Nanobody variants against a bacterial YdhG-like domain-containing protein

Target, the YdhG-like domain-containing protein: MNNKTGIQPIDEYIAAFPEEVQEKLISIYRLIAGDVPEATVKISYGMPTFVLNGNLVHFAAFKNHIGFYPAPSGIQAFQEELAGYKTSKGAIQFPLDKPVPYELISKITAFRVAENVKNN

Starting nanobody, numbered sequentially rather than by an antibody scheme: QWQLVESGGGLVQAGGSLRLSCTASGFTGSIYRIGWYRQTAGNEREWVAFIFLDGFTFYADSVKGRFTISRDNAKNTVYLQMNSLKPEDTAVYYCAARLGKRRGRDHWGQGTPVTVSS

Predicted complex (target, then binder):
Amino acid sequence: MNNKTGIQPIDEYIAAFPEEVQEKLISIYRLIAGDVPEATVKISYGMPTFVLNGNLVHFAAFKNHIGFYPAPSGIQAFQEELAGYKTSKGAIQFPLDKPVPYELISKITAFRVAENVKNN
Amino acid sequence: QWQLVESGGGLVQAGGSLRLSCTASGFTGSIYRIGWYRQTAGNEREWVAFIFLDGFTFYADSVKGRFTISRDNAKNTVYLQMNSLKPEDTAVYYCAARLGKRRGRDHWGQGTPVTVSS
Repeated sequence: MNNKTGIQPIDEYIAAFPEEVQEKLISIYRLIAGDVPEATVKISYGMPTFVLNGNLVHFAAFKNHIGFYPAPSGIQAFQEELAGYKTSKGAIQFPLDKPVPYELISKITAFRVAENVKNN
Repeated sequence: QWQLVESGGGLVQAGGSLRLSCTASGFTGSIYRIGWYRQTAGNEREWVAFIFLDGFTFYADSVKGRFTISRDNAKNTVYLQMNSLKPEDTAVYYCAARLGKRRGRDHWGQGTPVTVSS
């Protein structure tokens, strides 16, 4: 289940982390790839990056959290749901010692898809 | 035109099991994701599980290890196997299908009630 994405640069990125972190990274990848099958994925800014009519979202692992980067507009649109997380202008931190909020990631990603499709 | 119909809800004692079904009839396109949600009176719907076209699954932490989502493409049906049920699982269960960004919204079933008695 949590083996590989099949995309060499992404799998190389993920392989650098402990097994438990790899499982979370692979799950985030599969969620977004499943939600947005028309998006492509590459490494950008040193991070796995989904692209649909421009950069869509990025995600990365850090020492104590997963960083999710849905652009400032994605954070502004979900301020209430994000009240329990540390955020900055364009980034959200998901602590590694807590469950990944997959449905929230899905909702924010859908918002970003709507923006990118509309602006194209 | 087409619809999602849930079935399989009912009354069960704590520790018991139920299997919910969600059938999409009349639909001929691609459904990228089908999910289960649940709702108690006066509360927002709570996400339970996703299953994607390629069969990959996700679960809310509250049900992981107890619930299993699966699909039968021949019957155009998605199942939610609910084991080790707790009174806290009491809710109306809805399935929802996501057809992609261009349609803008999930399509919802009518719901099937589940009551777990202590």

The structures and binding outcomes described here were all computed, and none was measured.

1. The edit F50L, in the binder's CDR2, made the design far less likely to bind, by the model. In the starting sequence, F50 lay against the target's helical residues L31 and E103. Leucine kept the position hydrophobic, but the model could no longer place the binder reliably, which suggested that the broad face of the ring mattered. The start remained the parent sequence.

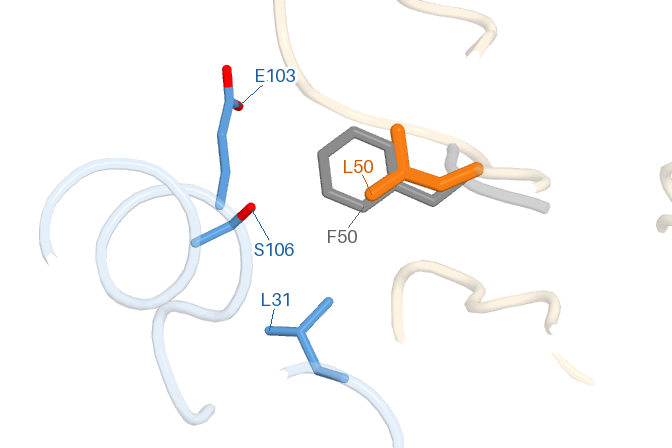
F50L, with the old side chain in gray, the new one in orange, and target residues L31, E103 and S106 in blue. Dashes in these pictures mark polar contacts in a single prediction; the description keeps to bonds found in a majority of the models.

2. With Y32F in CDR1, predicted binding became much less likely, and the edit was dropped. The binder's Y32 had rested on P37 in a target loop, whereas the phenylalanine design had no dependable pose. Only a hydroxyl was removed, and it had shown no hydrogen bond to the target, so the contacts did not explain the loss.

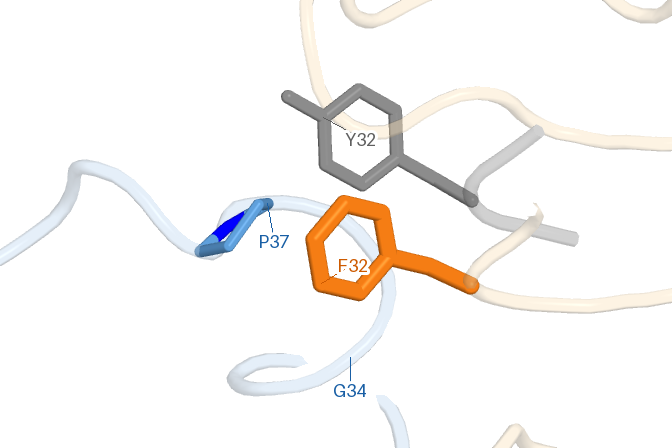
Y32F beside target residues G34 and P37.

3. F50N put a small polar residue into CDR2, and the model rated the design far less likely to bind than the parent sequence. No convincing complex formed without the ring that had covered target L31 and E103. Since leucine had also fared badly, the position probably needed aromatic bulk, and F50 stayed.

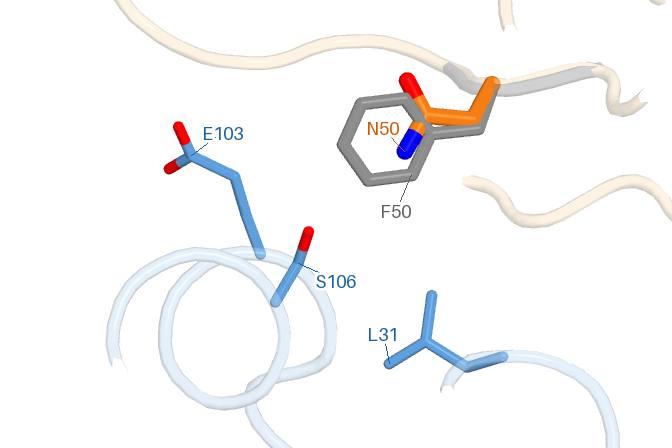
F50N, laid onto the parent sequence's pose, with target residues L31, E103 and S106.

4. The CDR3 edit R98L sharply lowered the modelled likelihood of binding. The binder's R98 had formed a salt bridge with D35 on a target helix, and with leucine the binder's placement became uncertain. A short, uncharged side chain could not pair with that carboxylate, which was the likely cause. Arginine was retained.

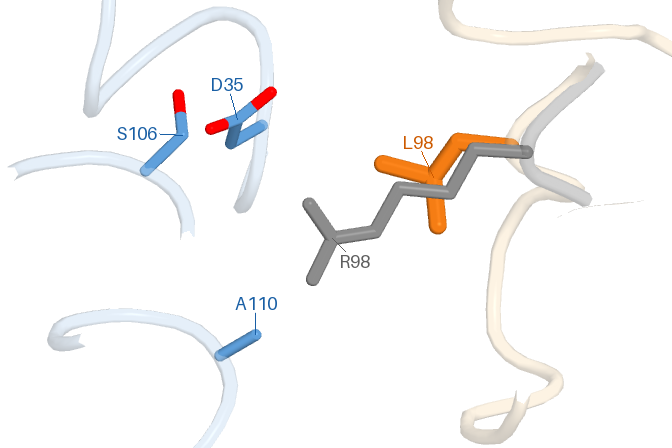
R98L near target residues D35, S106 and A110.

5. R33H, in CDR1, left the design less likely to bind, by the model, and was not kept. The binder's R33 had made a salt bridge to target D35 and a hydrogen bond to target S106, while the histidine design gave no trustworthy pose. Being shorter and mostly neutral, histidine plausibly lacked the reach and charge for that role.

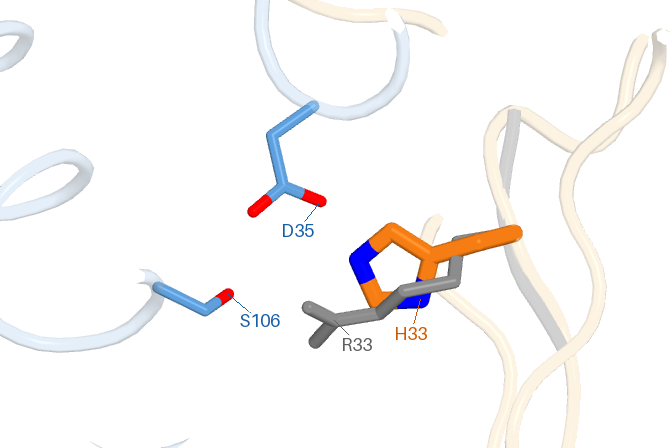
R33H, overlaid on the parent sequence's pose, with target residues D35 and S106.

6. After F58L in CDR2, the design was predicted to be far more likely to bind. The binder's F58 had touched target S27, R30, L31 and Y102, whereas leucine touched only L31 and Y102. Nearby, binder F56 gained contact with target S27, and binder F52 lost contact with target D35. The smaller residue may have fitted the hydrophobic patch better while leaving room for F56. This design became the parent sequence.

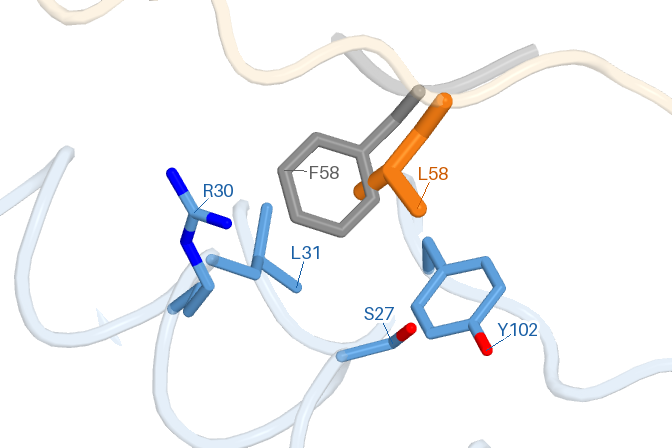
F58L among target residues S27, R30, L31 and Y102.

7. The CDR1 edit R33K left the predicted likelihood of binding essentially unchanged. Lysine preserved the salt bridge to target D35 and the hydrogen bond to target S106, though it lost arginine's packing against D35. Set beside the histidine result, this suggested that a long, positively charged side chain was the main requirement. The parent sequence kept R33.

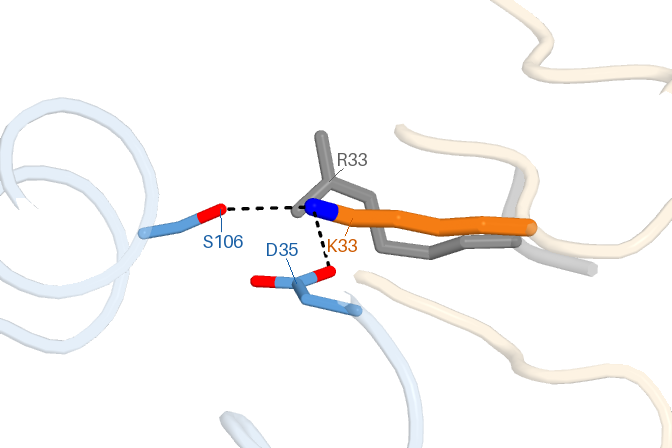
R33K with target residues D35 and S106.

8. F52Y added a hydroxyl in CDR2 and made the design more likely to bind, by the model. The binder's F52 had lain against target L31 and G34. Tyrosine held that position while also packing against target D35 and hydrogen bonding to it. A ring with a polar tip appeared well suited to a spot where nonpolar helix surface met an acidic residue. The edit was carried forward with F58L.

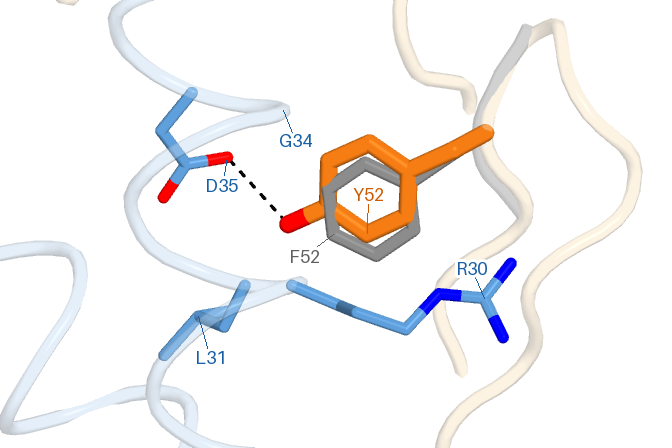
F52Y alongside target residues R30, L31, G34 and D35.

9. The model judged F56Q, in CDR2, far less likely to bind than the parent sequence. The binder's F56 had leaned on target S27 and R30, and the glutamine design had no well-defined binding mode. A flat ring can cover the long stem of an arginine, and a flexible amide probably did this poorly. F56 was retained.

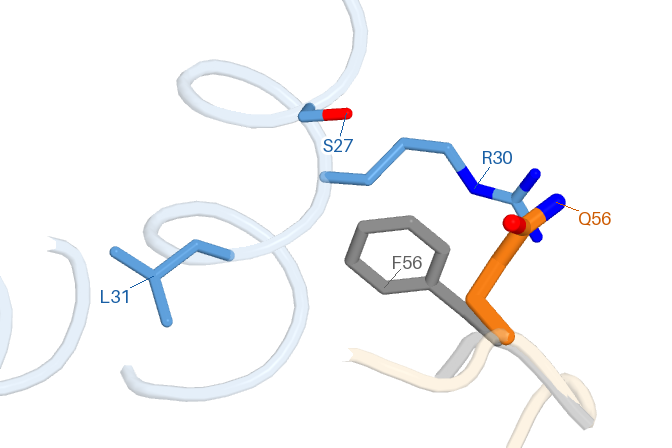
F56Q, placed on the parent sequence's pose, with target residues S27, R30 and L31.

10. D54Q, also in CDR2, caused a large fall in the predicted likelihood of binding. In the parent sequence, binder D54 formed a salt bridge with target R30. Glutamine was still polar but longer and uncharged, and the model found no reliable arrangement for the complex. The charge pairing therefore seemed important, and D54 stayed.

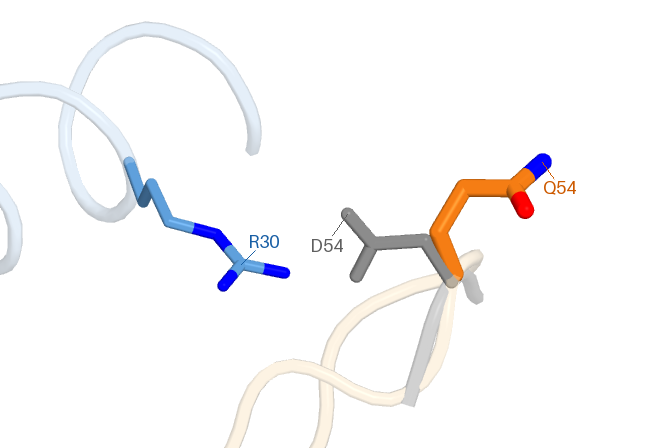
D54Q, laid onto the parent sequence's pose, with target residue R30.

11. With G104R in CDR3, the design was about as likely to bind as the parent sequence, by the model. Glycine had only grazed target A110, whereas arginine packed against it and formed a salt bridge with target E38. The added contacts brought no clear benefit, perhaps because ordering a flexible side chain and stripping its water cost as much as they returned. The edit was not adopted.

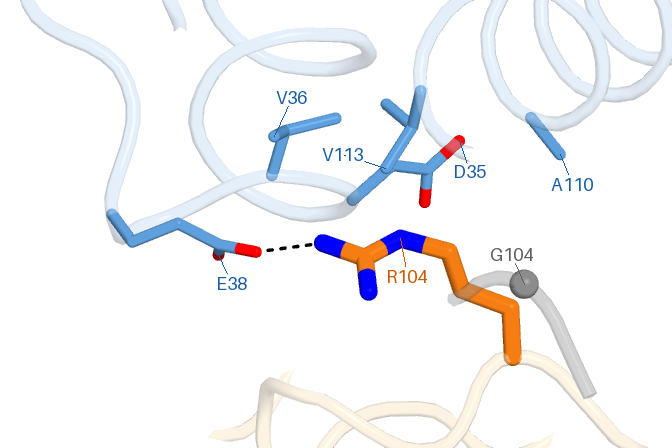
G104R near target residues D35, V36, E38, A110 and V113.

12. Y32L, in CDR1, raised the modelled likelihood of binding and joined F52Y and F58L in the parent sequence. Leucine sat against target P37, as tyrosine had. An aliphatic side chain can suit proline's nonpolar ring, but the unchanged contact did not explain the gain. Nor did it show why phenylalanine, tested in an earlier parent sequence, had fared so badly when leucine also lacked the hydroxyl.

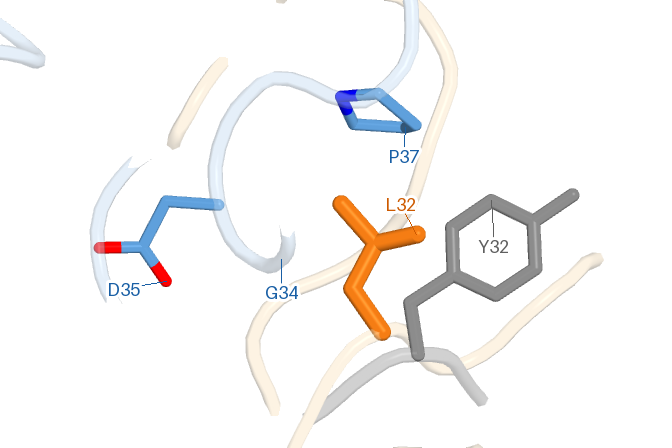
Y32L beside target residues G34, D35 and P37.

13. The CDR2 edit Y52L made binding far less likely, by the model, and was discarded. In the parent sequence, binder Y52 covered target L31, G34 and D35, with hydrogen bonds to D35 and the backbone of L31. Leucine touched only target R30. New contacts from binder L32 to target D35 and from binder L58 to target S27 apparently could not make up for the missing ring and hydroxyl.

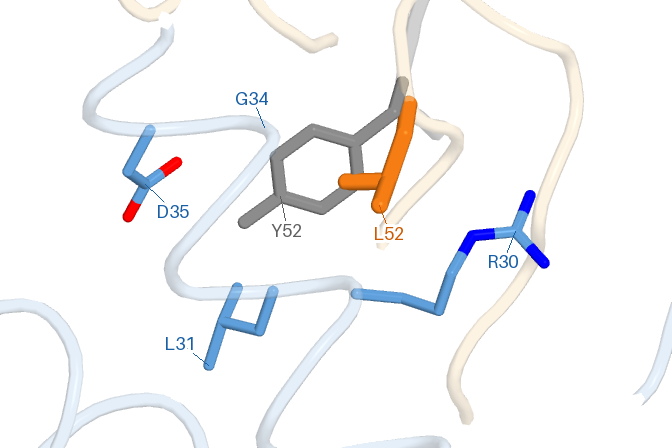
Y52L with target residues R30, L31, G34 and D35.

14. A design carrying L53S in CDR2 came out less likely to bind in the prediction. Neither leucine nor serine made a persistent contact with the target, so the interface offered no direct explanation. Leucine may have helped shape the loop that presented binder Y52 and D54, and it stayed in the parent sequence.

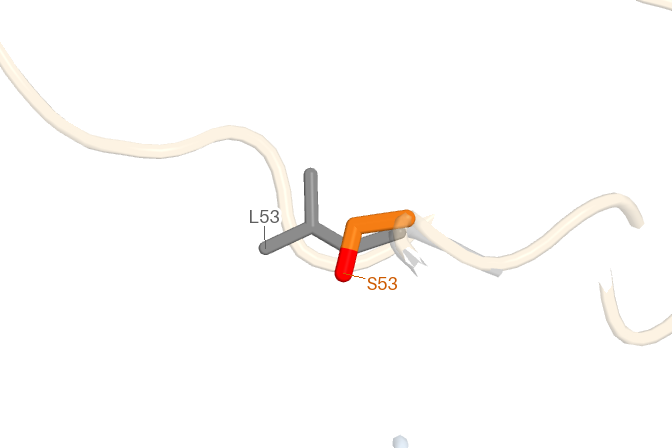
L53S, with no target residue close enough to be drawn.

15. R33F placed an aromatic ring in CDR1 and left the design far less likely to bind, by the model. Phenylalanine could reproduce neither arginine's salt bridge to target D35 nor its hydrogen bond to target S106, and no credible pose emerged. Of the replacements tried here, only lysine had been tolerated, again pointing to positive charge and reach. R33 was kept.

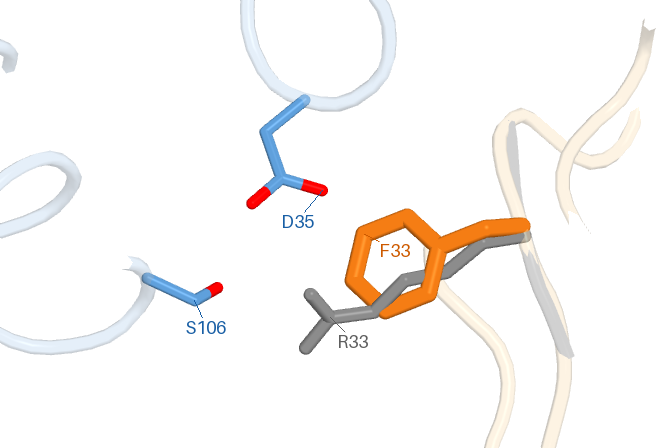
R33F, overlaid on the parent sequence's pose, with target residues D35 and S106.

16. With Y52I in CDR2, the predicted likelihood of binding dropped steeply. Isoleucine still touched target L31 but lost tyrosine's hydrogen bonds and its packing against target G34 and D35. As with Y52L, binder L32 picked up target D35 and binder L58 picked up target S27. Hydrophobicity alone seemed insufficient at this position, and Y52 remained.

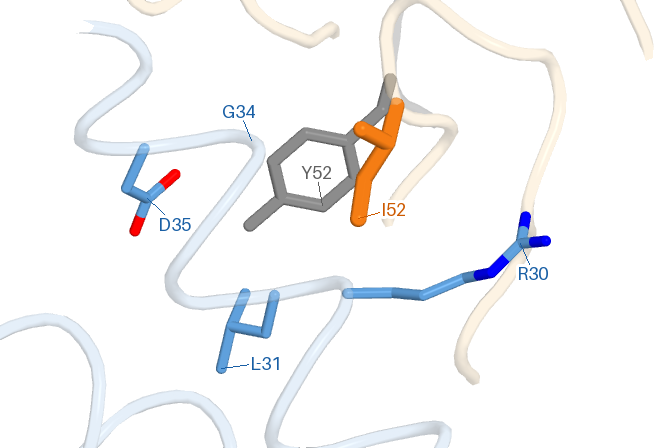
Y52I alongside target residues R30, L31, G34 and D35.

17. L58G removed a CDR2 side chain, and the model found the design much less likely to bind. The binder's L58 had nestled against target L31 and Y102, and the glycine design could not be positioned with any certainty. Glycine probably left a gap or loosened the backbone. Together with F58L, this suggested a preference for a medium-sized hydrophobic residue, and L58 was retained.

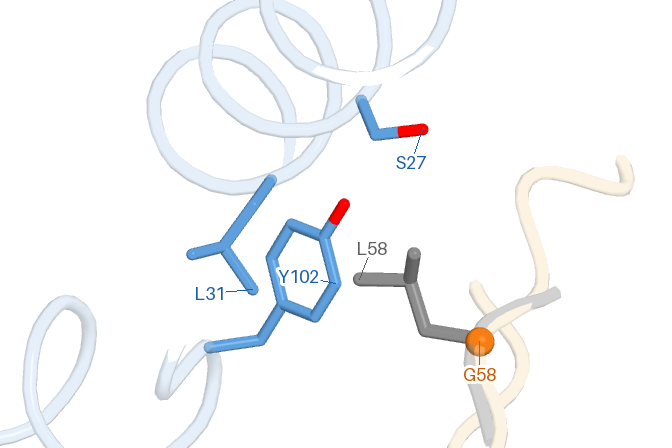
L58G, placed on the parent sequence's pose, with target residues S27, L31 and Y102.

The best design overall carried Y32L, F52Y and F58L. By the model, it was far more likely to bind than the start, and its interface was predicted with confidence.

Its sequence: QWQLVESGGGLVQAGGSLRLSCTASGFTGSILRIGWYRQTAGNEREWVAFIYLDGFTLYADSVKGRFTISRDNAKNTVYLQMNSLKPEDTAVYYCAARLGKRRGRDHWGQGTPVTVSS

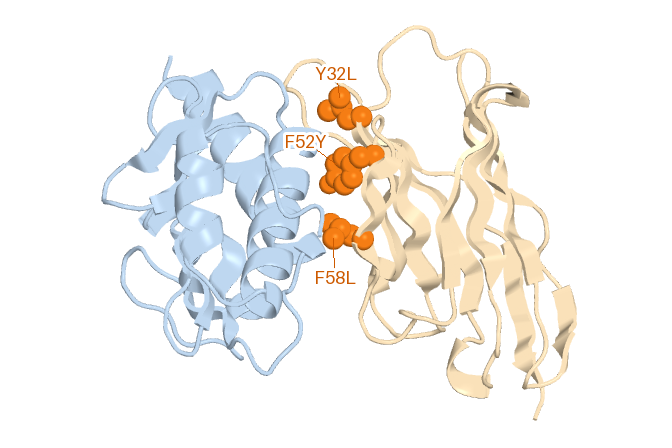
The whole final complex, with the target in pale blue, the binder in pale orange, and the side chains that differ from the start as orange spheres.

The predictions favored a binder that covered the helical surface around target L31 with well-fitted nonpolar side chains and paired with the charges beside it. In CDR2, that meant phenylalanine at 50 against target L31 and E103, phenylalanine at 56 against target S27 and R30, and leucine at 58 against target L31 and Y102. Tyrosine was preferred at binder position 52, where it combined ring packing with hydrogen bonds to target D35 and the L31 backbone. In CDR1, leucine at 32 was the best residue tried against target P37.

For charge, the model favored arginine or lysine at binder position 33 and arginine at 98, facing target D35, along with aspartate at binder position 54, facing target R30. The binder's framework residues Y37, W47 and D61 contacted the target patch formed by P99, Y102 and E103, but they were never varied, so their preferences remained untested.

The predictions argued against replacing the binder's rings at 50, 52 or 56 with smaller nonaromatic residues, removing the charges at 33, 54 or 98, or cutting 58 down to glycine. They also disfavored phenylalanine at 32 and serine at 53, for reasons the contacts did not reveal. An extra salt bridge from binder position 104 made little difference, so the predicted advantage lay mainly in matching side-chain size and chemistry to the target's R30, L31 and D35.